# A minibinder for a MarR family regulator

The target was a DNA-binding MarR family transcriptional regulator from an unclassified Novosphingobium.

Target sequence: MGLLSENAGLSATRNPPCAANANDNAVKQWMEFKDCKEIAKAFYRFRRRRDDIFPEGIFADPAWDILLDLYISEVEGKKISITSACAAACVPATTALRWLSVLEERGLIVRIDDPNDNRRSFVRITGDAVYKITNLISKF

Starting binder: SLRELLERLVREIREASRSPNPDAPARAFFLGDAADVEEVARAVAEIDPRLRAQFILLGSSDPENPRALLVLEFPSTAEMRRFLARLERRVAQ

Co-folded model of the target and the binder:
């Protein structure tokens, strides 16, 4: 538990957390010793291997596939174009674009204009979505 | 710079503070390199030492430069707005 364990739920790790060293109300927690990025990649790859075994198009969850790809990219510090995000959805581009709009409306992604290049936008996962996905993954 | 990082945090909290229910618990988030997130966390604690926060290490393809998430937890949206005002003052100075 961190320095604010009395006020915070910092017992989310399965291994002993690194001790918080701050002398304040802020709570530091090492959520886990597992690499959440590698777990997210494994989930994404599993879904692609499933699709290889079964004919393409009988399983689809484009919203989840987009979120997983953006989660991985965010942890890697990579910028993702709208085109790349659509490709990750593994559905036709028009369908993928509709799901990007749904995710944006729900506050799970944002579109970001490139201030140095006016040709197009990037897509980024929100901190709220990262928090939710990290908490889900950390229970493995 | 710290000022630029705190300007980003201002934008995150402004967006989060648009909730219509002032009594609802609220969260704000800050993503970045672990060193930057630590710096922001320290500044946040200086502004409001009682504020509950979580620091979550996310990992990285470069283990010397991991990504992290700071989660700021507010008992209410009203308290988030009060913190925002303090943060904006800090950034302006």
């Amino acid at each position: 538990m961190g320095l604010l364990s009395e006020n915070a739920g910092l017992s989310a790790t399965r291994n002993p957390p690194c001790a918080a060293n701050a002398n304040d109300n802020a709570v530091k927690q090492w959520m886990e010793f597992k690499d959440c990025k590698e777990i997210a990649k494994a989930f994404y790859r599993f879904r692609r291997r499933r699709d290889d075994i079964f004919p393409e198009g009988i399983f689809a969850d484009p919203a989840w596939d987009i979120l997983l790809d953006l989660y991985i990219s965010e942890v890697e510090g990579k910028k993702i174009s709208i085109t790349s995000a659509c490709a990750a959805a593994c559905v036709p581009a028009t369908t993928a674009l509709r799901w990007l709009s749904v995710l944006e409306e729900r506050g799970l992604i944002v579109r970001i204009d490139d201030p140095n290049d006016n040709r197009r936008s990037f897509v980024r996962i929100t901190g709220d979505a990262v928090y939710k996905i990290t908490n889900l993954i950390s229970k493995f | 710079s710290l000022r630029e990082l705190l300007e980003r945090l201002v934008r995150e909290i402004r967006e989060a503070s648009r909730s219509p229910n002032p009594d609802a618990p609220a969260r704000a988030f800050f993503l970045g390199d672990a060193a930057d997130v630590e710096e922001v966390a320290r500044a946040v604690a200086e502004i409001d030492p009682r504020l509950r926060a979580q620091f979550i290490l996310l990992g990285s393809s470069d283990p010397e430069n991991p990504r992290a998430l700071l989660v700021l937890e507010f008992p209410s949206t009203a308290e988030m707005r009060r913190f925002l005002a303090r943060l904006e003052r800090r950034v302006a100075q």

All structures and effects were computed, by comparing predicted complexes, and none was measured.

## The face of the binder's sheet

In the first step, the A53S, L58F, S60R, R67F variant was predicted to bind far less avidly than the starting design. Binder L58 had rested against target V75 and V130, while R67 had formed a salt bridge with target E74 and a hydrogen bond to its backbone. Phenylalanine can supply neither polar interaction, a plausible cause, but the variant yielded no reliable complex to inspect.

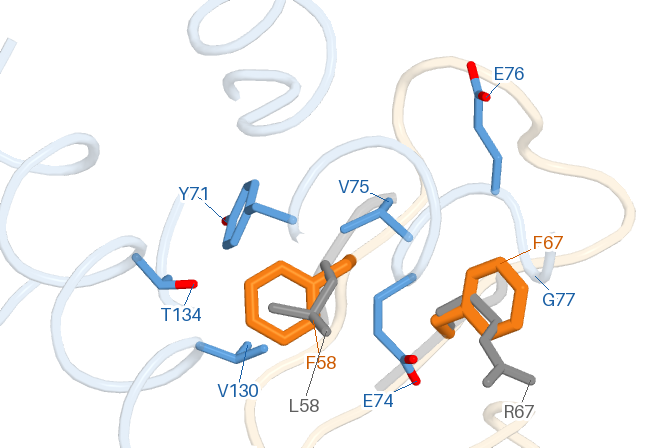
L58F and R67F near target E74, V75 and V130, overlaid on the earlier pose, with old side chains gray, new ones orange and target residues blue. Each close-up shows one of several predicted models, with close polar atoms joined by dashes; the text follows the consensus of the predictions, so the two can differ.

Applied to the starting binder, R27E, F29Y, L57E and L69Q were predicted to be detrimental. Binder R27, F29 and L69 had all lain against target Y131, and L57 against target W30. The variant could not be placed with confidence; added polarity may have suited these aromatic neighbors poorly.

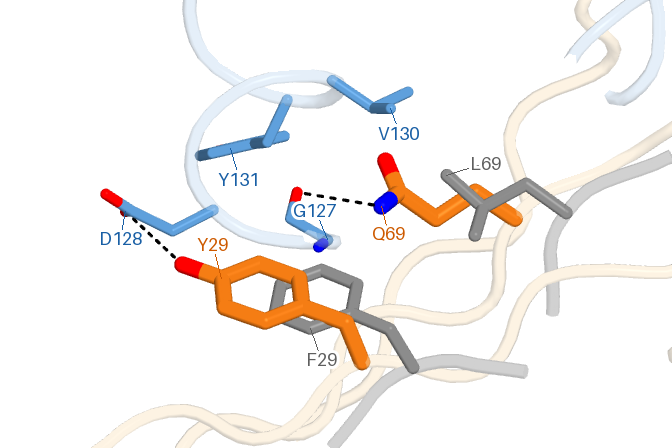
F29Y and L69Q beside target G127, D128, V130 and Y131.

The computed effect of F29R, L31P, Q54R and R67L was strongly unfavorable, again without a dependable pose. Binder F29 had covered target G127, D128 and Y131, L31 had met target E74 and V130, and Q54 had hydrogen-bonded to target Y131. All these contacts were at risk, along with the R67 salt bridge, and proline tends to disrupt a strand.

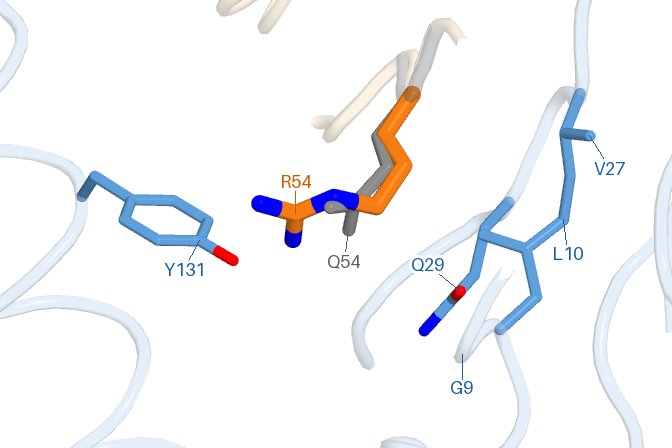
Q54R near target Q29 and Y131, overlaid on the earlier pose.

## Strand ends and loops

A53T and L69N, compared with the starting design, produced tighter predicted binding, and the variant became the running best. In the binder's third strand, L69 had leaned on target Y131; N69 instead hydrogen-bonded to the backbone of target G127. Glycine leaves its backbone accessible, which may suit a short amide. Binder T53 only grazed target V27, and in the shifted pose binder L31 gained a backbone hydrogen bond to target R124. Neither substitution was tested alone.

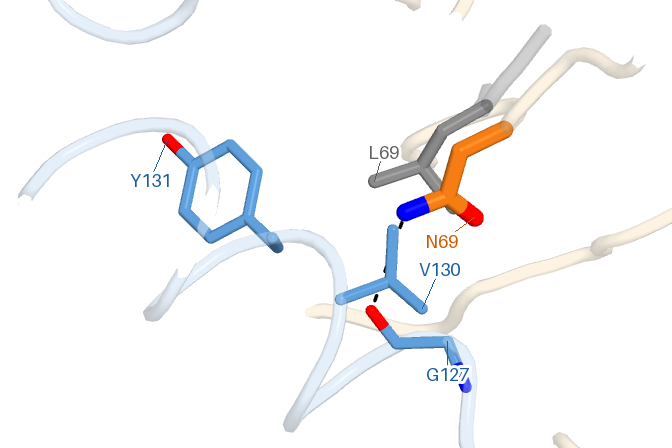
L69N beside target G127, V130 and Y131.

In silico, D23S, A24P, S60G and T77V raised affinity, and all were carried forward. None of these binder positions had held a steady contact, and afterward only G60, in a loop, brushed target K37 and V75. The pose moved, but the contacts did not explain the gain.

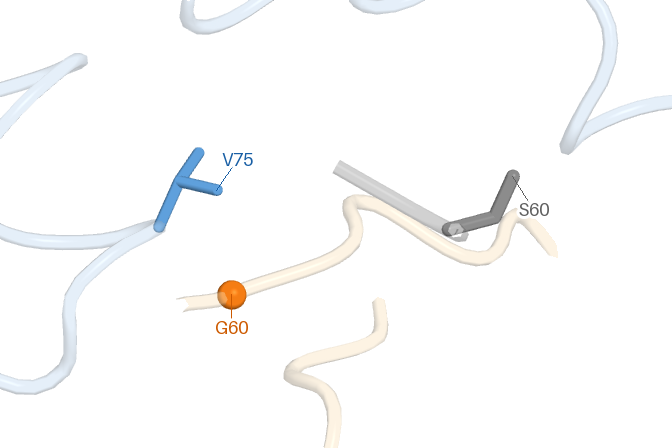
S60G near target V75, with the old binder overlaid on the new pose.

Carrying R8W, R52W, F55W and G60K, the binder was predicted to bind worse than the running best. In its first helix, W8 packed against target R124, removing a close pairing of positive charges. Binder position 55 exchanged target K28 for W30, while W52 and K60 made only glancing contacts. Any benefit at position 8 was apparently outweighed as the pose changed.

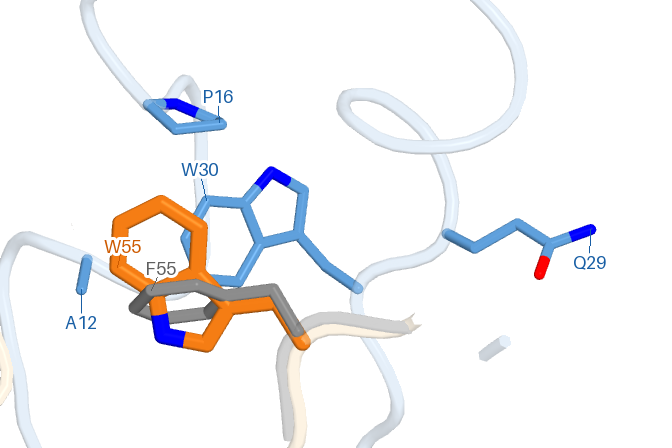
F55W near target Q29 and W30, with the old binder overlaid on the new pose.

## Around target E74, G127 and V130

The L31I, Q54D, L58Y, N69Y variant was expected to bind much less avidly than the running best, and its placement was uncertain. Binder L31, L58 and N69 had all converged on target V130. Two tyrosines may have crowded that patch, and the substitution at 69 removed the amide that had bonded to target G127.

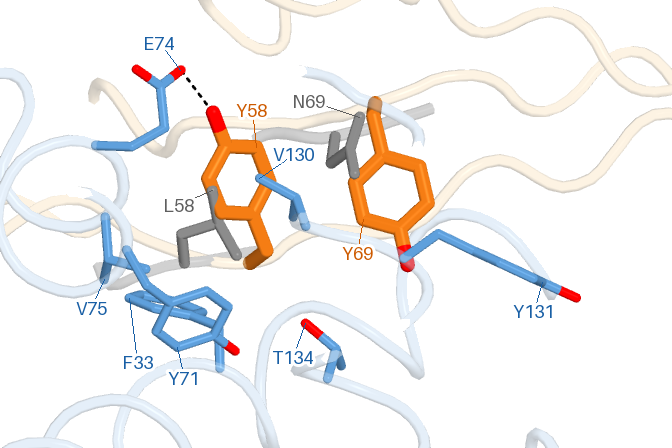
L58Y and N69Y near target V75, V130 and Y131.

R8E, L31M, E38L and N69E were predicted to be highly detrimental. Binder E69 still touched target G127 and V130 but lacked the hydrogen bond; unlike asparagine, a charged glutamate cannot donate one. M31 kept similar packing without the backbone bond to target R124, and L38, in the binder's second helix, lost a salt bridge to target K28. Despite its complementary charge, binder E8 scarcely reached target R124.

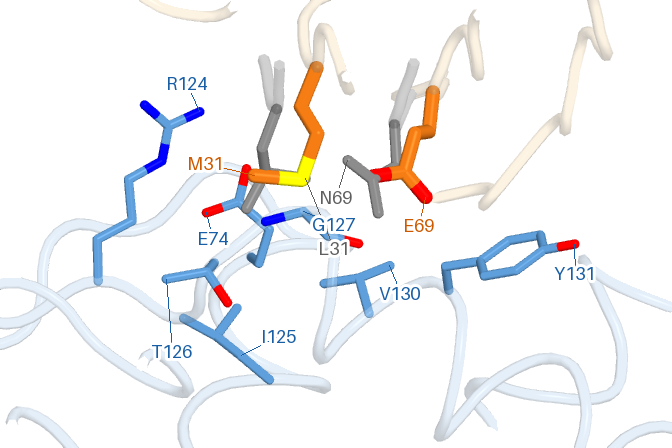
L31M and N69E among target E74, R124, G127 and V130.

For E38V, I56F, L57V and R67M, the modelled effect was very unfavorable. Binder M67 stayed against target V75 but lost both polar links to target E74, and V38 gave up the salt bridge to target K28. F56 still lay on target Y131, and V57 remained marginal. The lost charge pairs probably mattered more than a new hydrogen bond from binder R27 to target Y131.

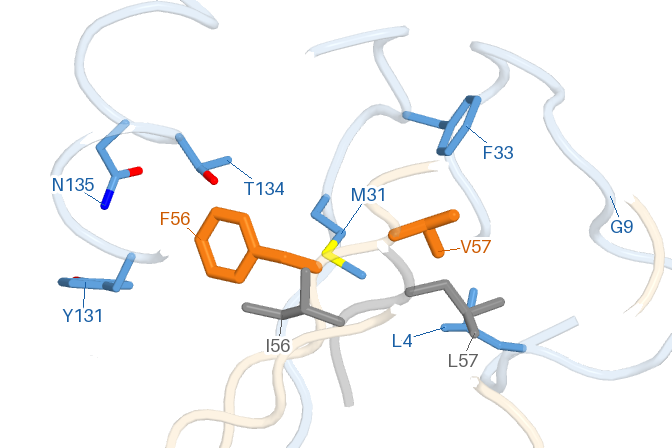
I56F and L57V near target M31, F33 and Y131.

F29R and F55L, set against the running best, gave far looser predicted binding and no trustworthy pose. Binder F29 had spread its ring over target G127, D128 and Y131, while F55 had met target K28. A flexible, charged arginine may have replaced that flat surface poorly, even near an aspartate, though F55L could have contributed.

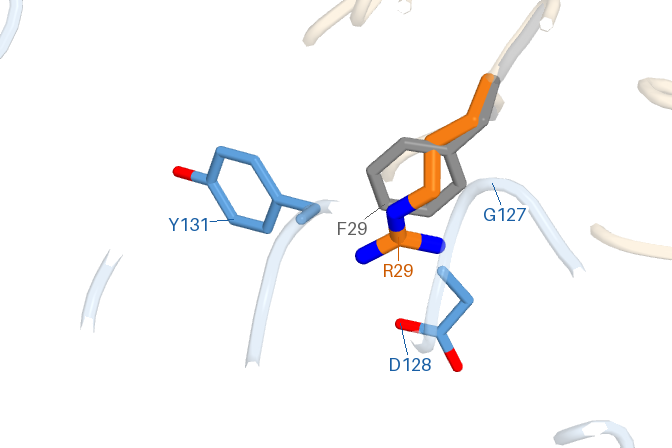
F29R beside target G127, D128 and Y131, overlaid on the earlier pose.

## The second strand and its flanks

In silico, R50K and L57K left affinity about the same, and the running best was retained. Binder L57 had only skimmed target K28 and M31, and K57 made no lasting contact. Position 50 made none with either residue, so little appeared to be at stake.

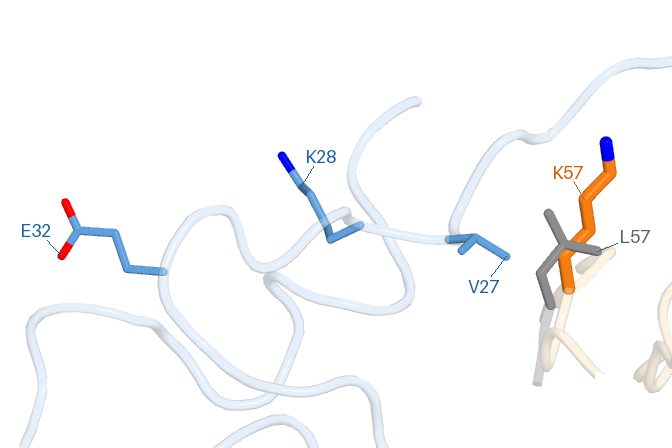
L57K near target V27, K28 and E32.

With L58Q and N69A, the binder was predicted to bind far worse than the running best. Binder Q58 kept target V75 but lost V130, and A69 lost both its contact with target V130 and the bond to G127. New packing by binder S61 and R67 did not compensate, suggesting that this patch needed nonpolar coverage, a hydrogen bond donor, or both.

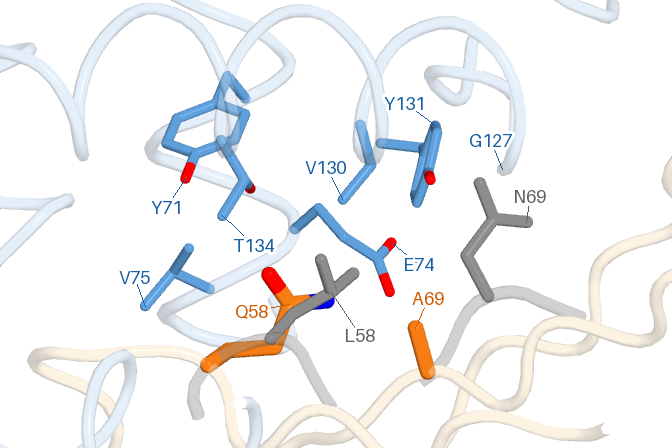
L58Q and N69A near target V75, G127 and V130.

The F29W, L58E, R67I, V71I variant was judged likely to bind far less avidly than the running best, and no convincing complex emerged. Binder F29 and V71 had both touched target Y131, where larger residues might not fit. The other substitutions put an acid in place of a leucine that had packed on two target valines, and removed the partner of target E74.

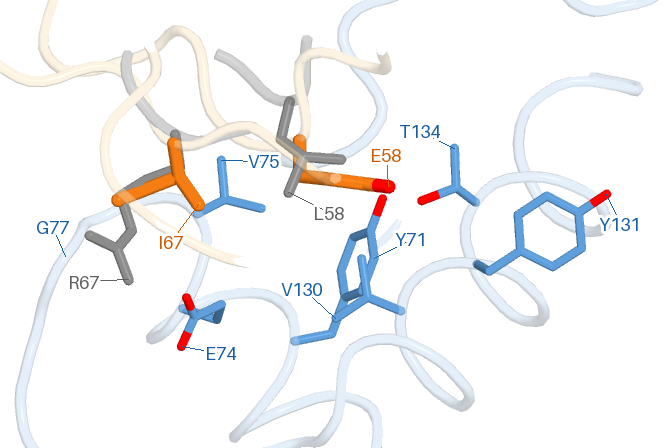
L58E and R67I near target E74, V75 and V130, overlaid on the earlier pose.

Applied to the running best, E38K and G60I were predicted to harm binding. Reversing the charge at binder position 38 abolished the salt bridge to target K28. Binder I60 packed on target D35, and S61 gained a hydrogen bond to it, but these contacts in a shifted pose seemed insufficient repayment.

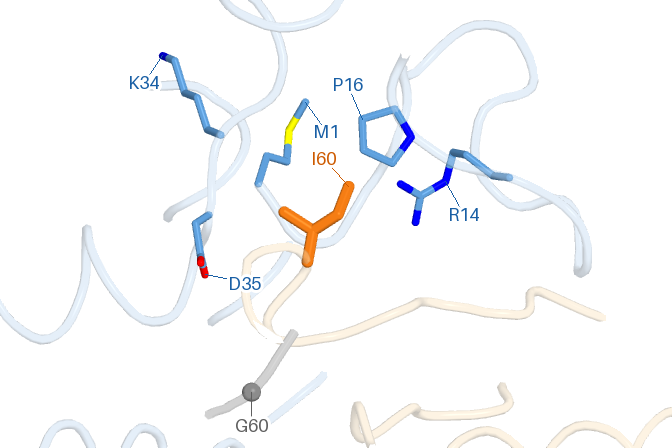
G60I near target K34 and D35, with the old binder overlaid on the new pose.

## The sheet and its periphery

The computed effect of S1G, T53A, N69L and A85E was unfavorable. Restored to leucine, binder position 69 returned to target Y131 and lost the bond to G127. Positions 1 and 85 stayed out of contact, and 53 stayed marginal. This mirrored the fourth step and supported a role for asparagine, although 53 and 69 had again changed together.

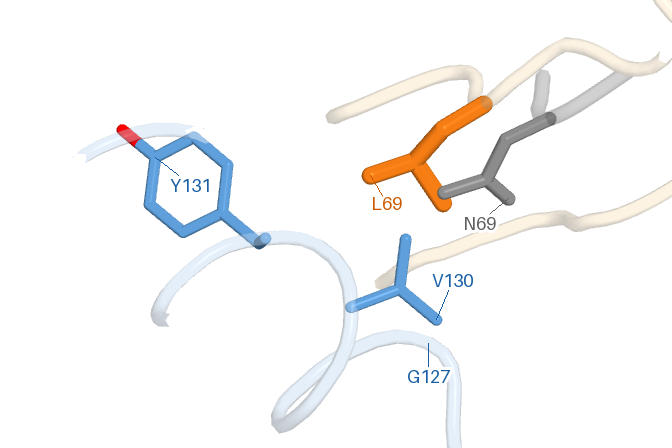
N69L beside target G127, V130 and Y131.

S1G, D33R, V37A and V91A produced tighter predicted binding than the running best and were adopted. None of these positions contacted the target steadily, before or after. As the pose adjusted, binder L31 gained packing on target I125, and R67 on target G77. The benefit was presumably indirect and could not be assigned to one substitution.

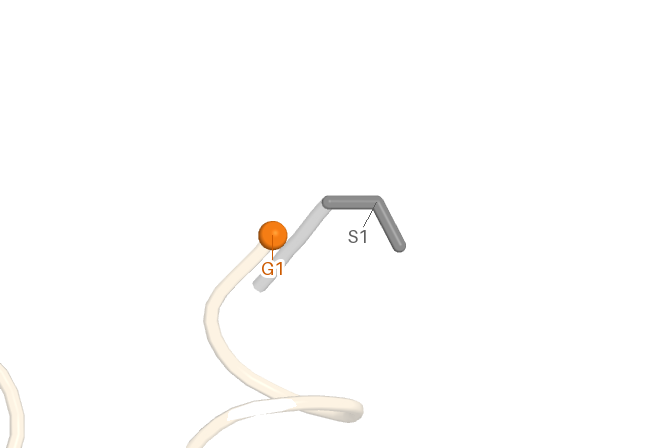
S1G, with no target residue close enough to be drawn.

In silico, R42L, Q54N, F55E and G60F lowered affinity sharply. Binder Q54 had hydrogen-bonded to target Y131, whereas the shorter N54 bonded to target Q29. Binder E55, previously a phenylalanine without steady contact, paired its backbone with target V27 and Q29; F60 met target E32, and L42 made no steady contact. The shifted pose offered several new hydrogen bonds, yet they evidently did not make up for the arrangement they replaced.

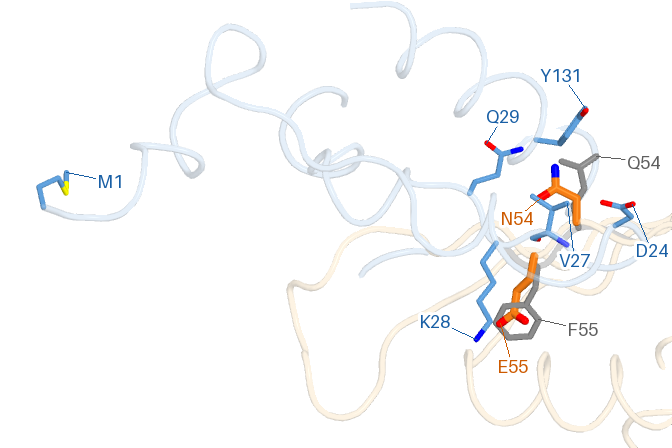
F55E and Q54N near target V27, K28, Q29 and Y131.

## The interface as a whole

The best design came from the sixteenth step and carried S1G, D23S, A24P, D33R, V37A, A53T, S60G, L69N, T77V and V91A. It was predicted to bind far better than the starting design, through a confidently modelled interface.

Final binder: GLRELLERLVREIREASRSPNPSPPARAFFLGRAADAEEVARAVAEIDPRLRTQFILLGGSDPENPRANLVLEFPSVAEMRRFLARLERRAAQ

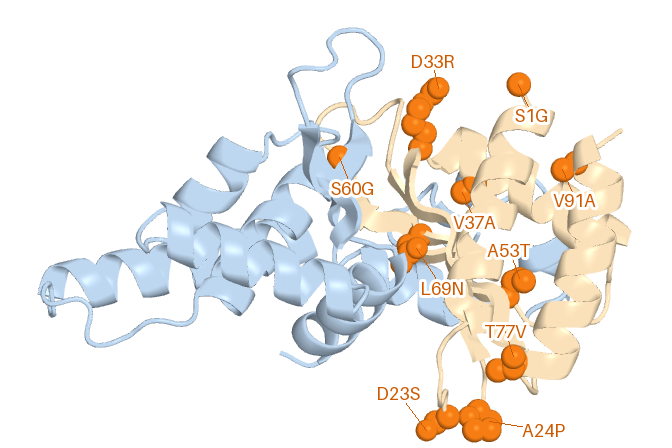
The final complex, with the target pale blue, the binder pale orange and side chains that differ from the start as orange spheres.

The predictions favored a binder sheet that surrounded target Y131 with R27, F29, I56 and V71, and offered it a hydrogen bond from Q54. They favored leucines at binder positions 31 and 58 over target V130, arginine at 67 for target E74, and a short amide at 69 for the backbone of target G127. At the edges, they preferred glycine at binder position 60 and an acid at 38, which finally paired with target R14.

They disfavored variants with aromatic or polar residues at binder position 58, nonpolar residues at 67, bulk at 60, or replacements for F29, L31 and N69. Because substitutions always came in groups, these preferences remained inferences from recurring patterns.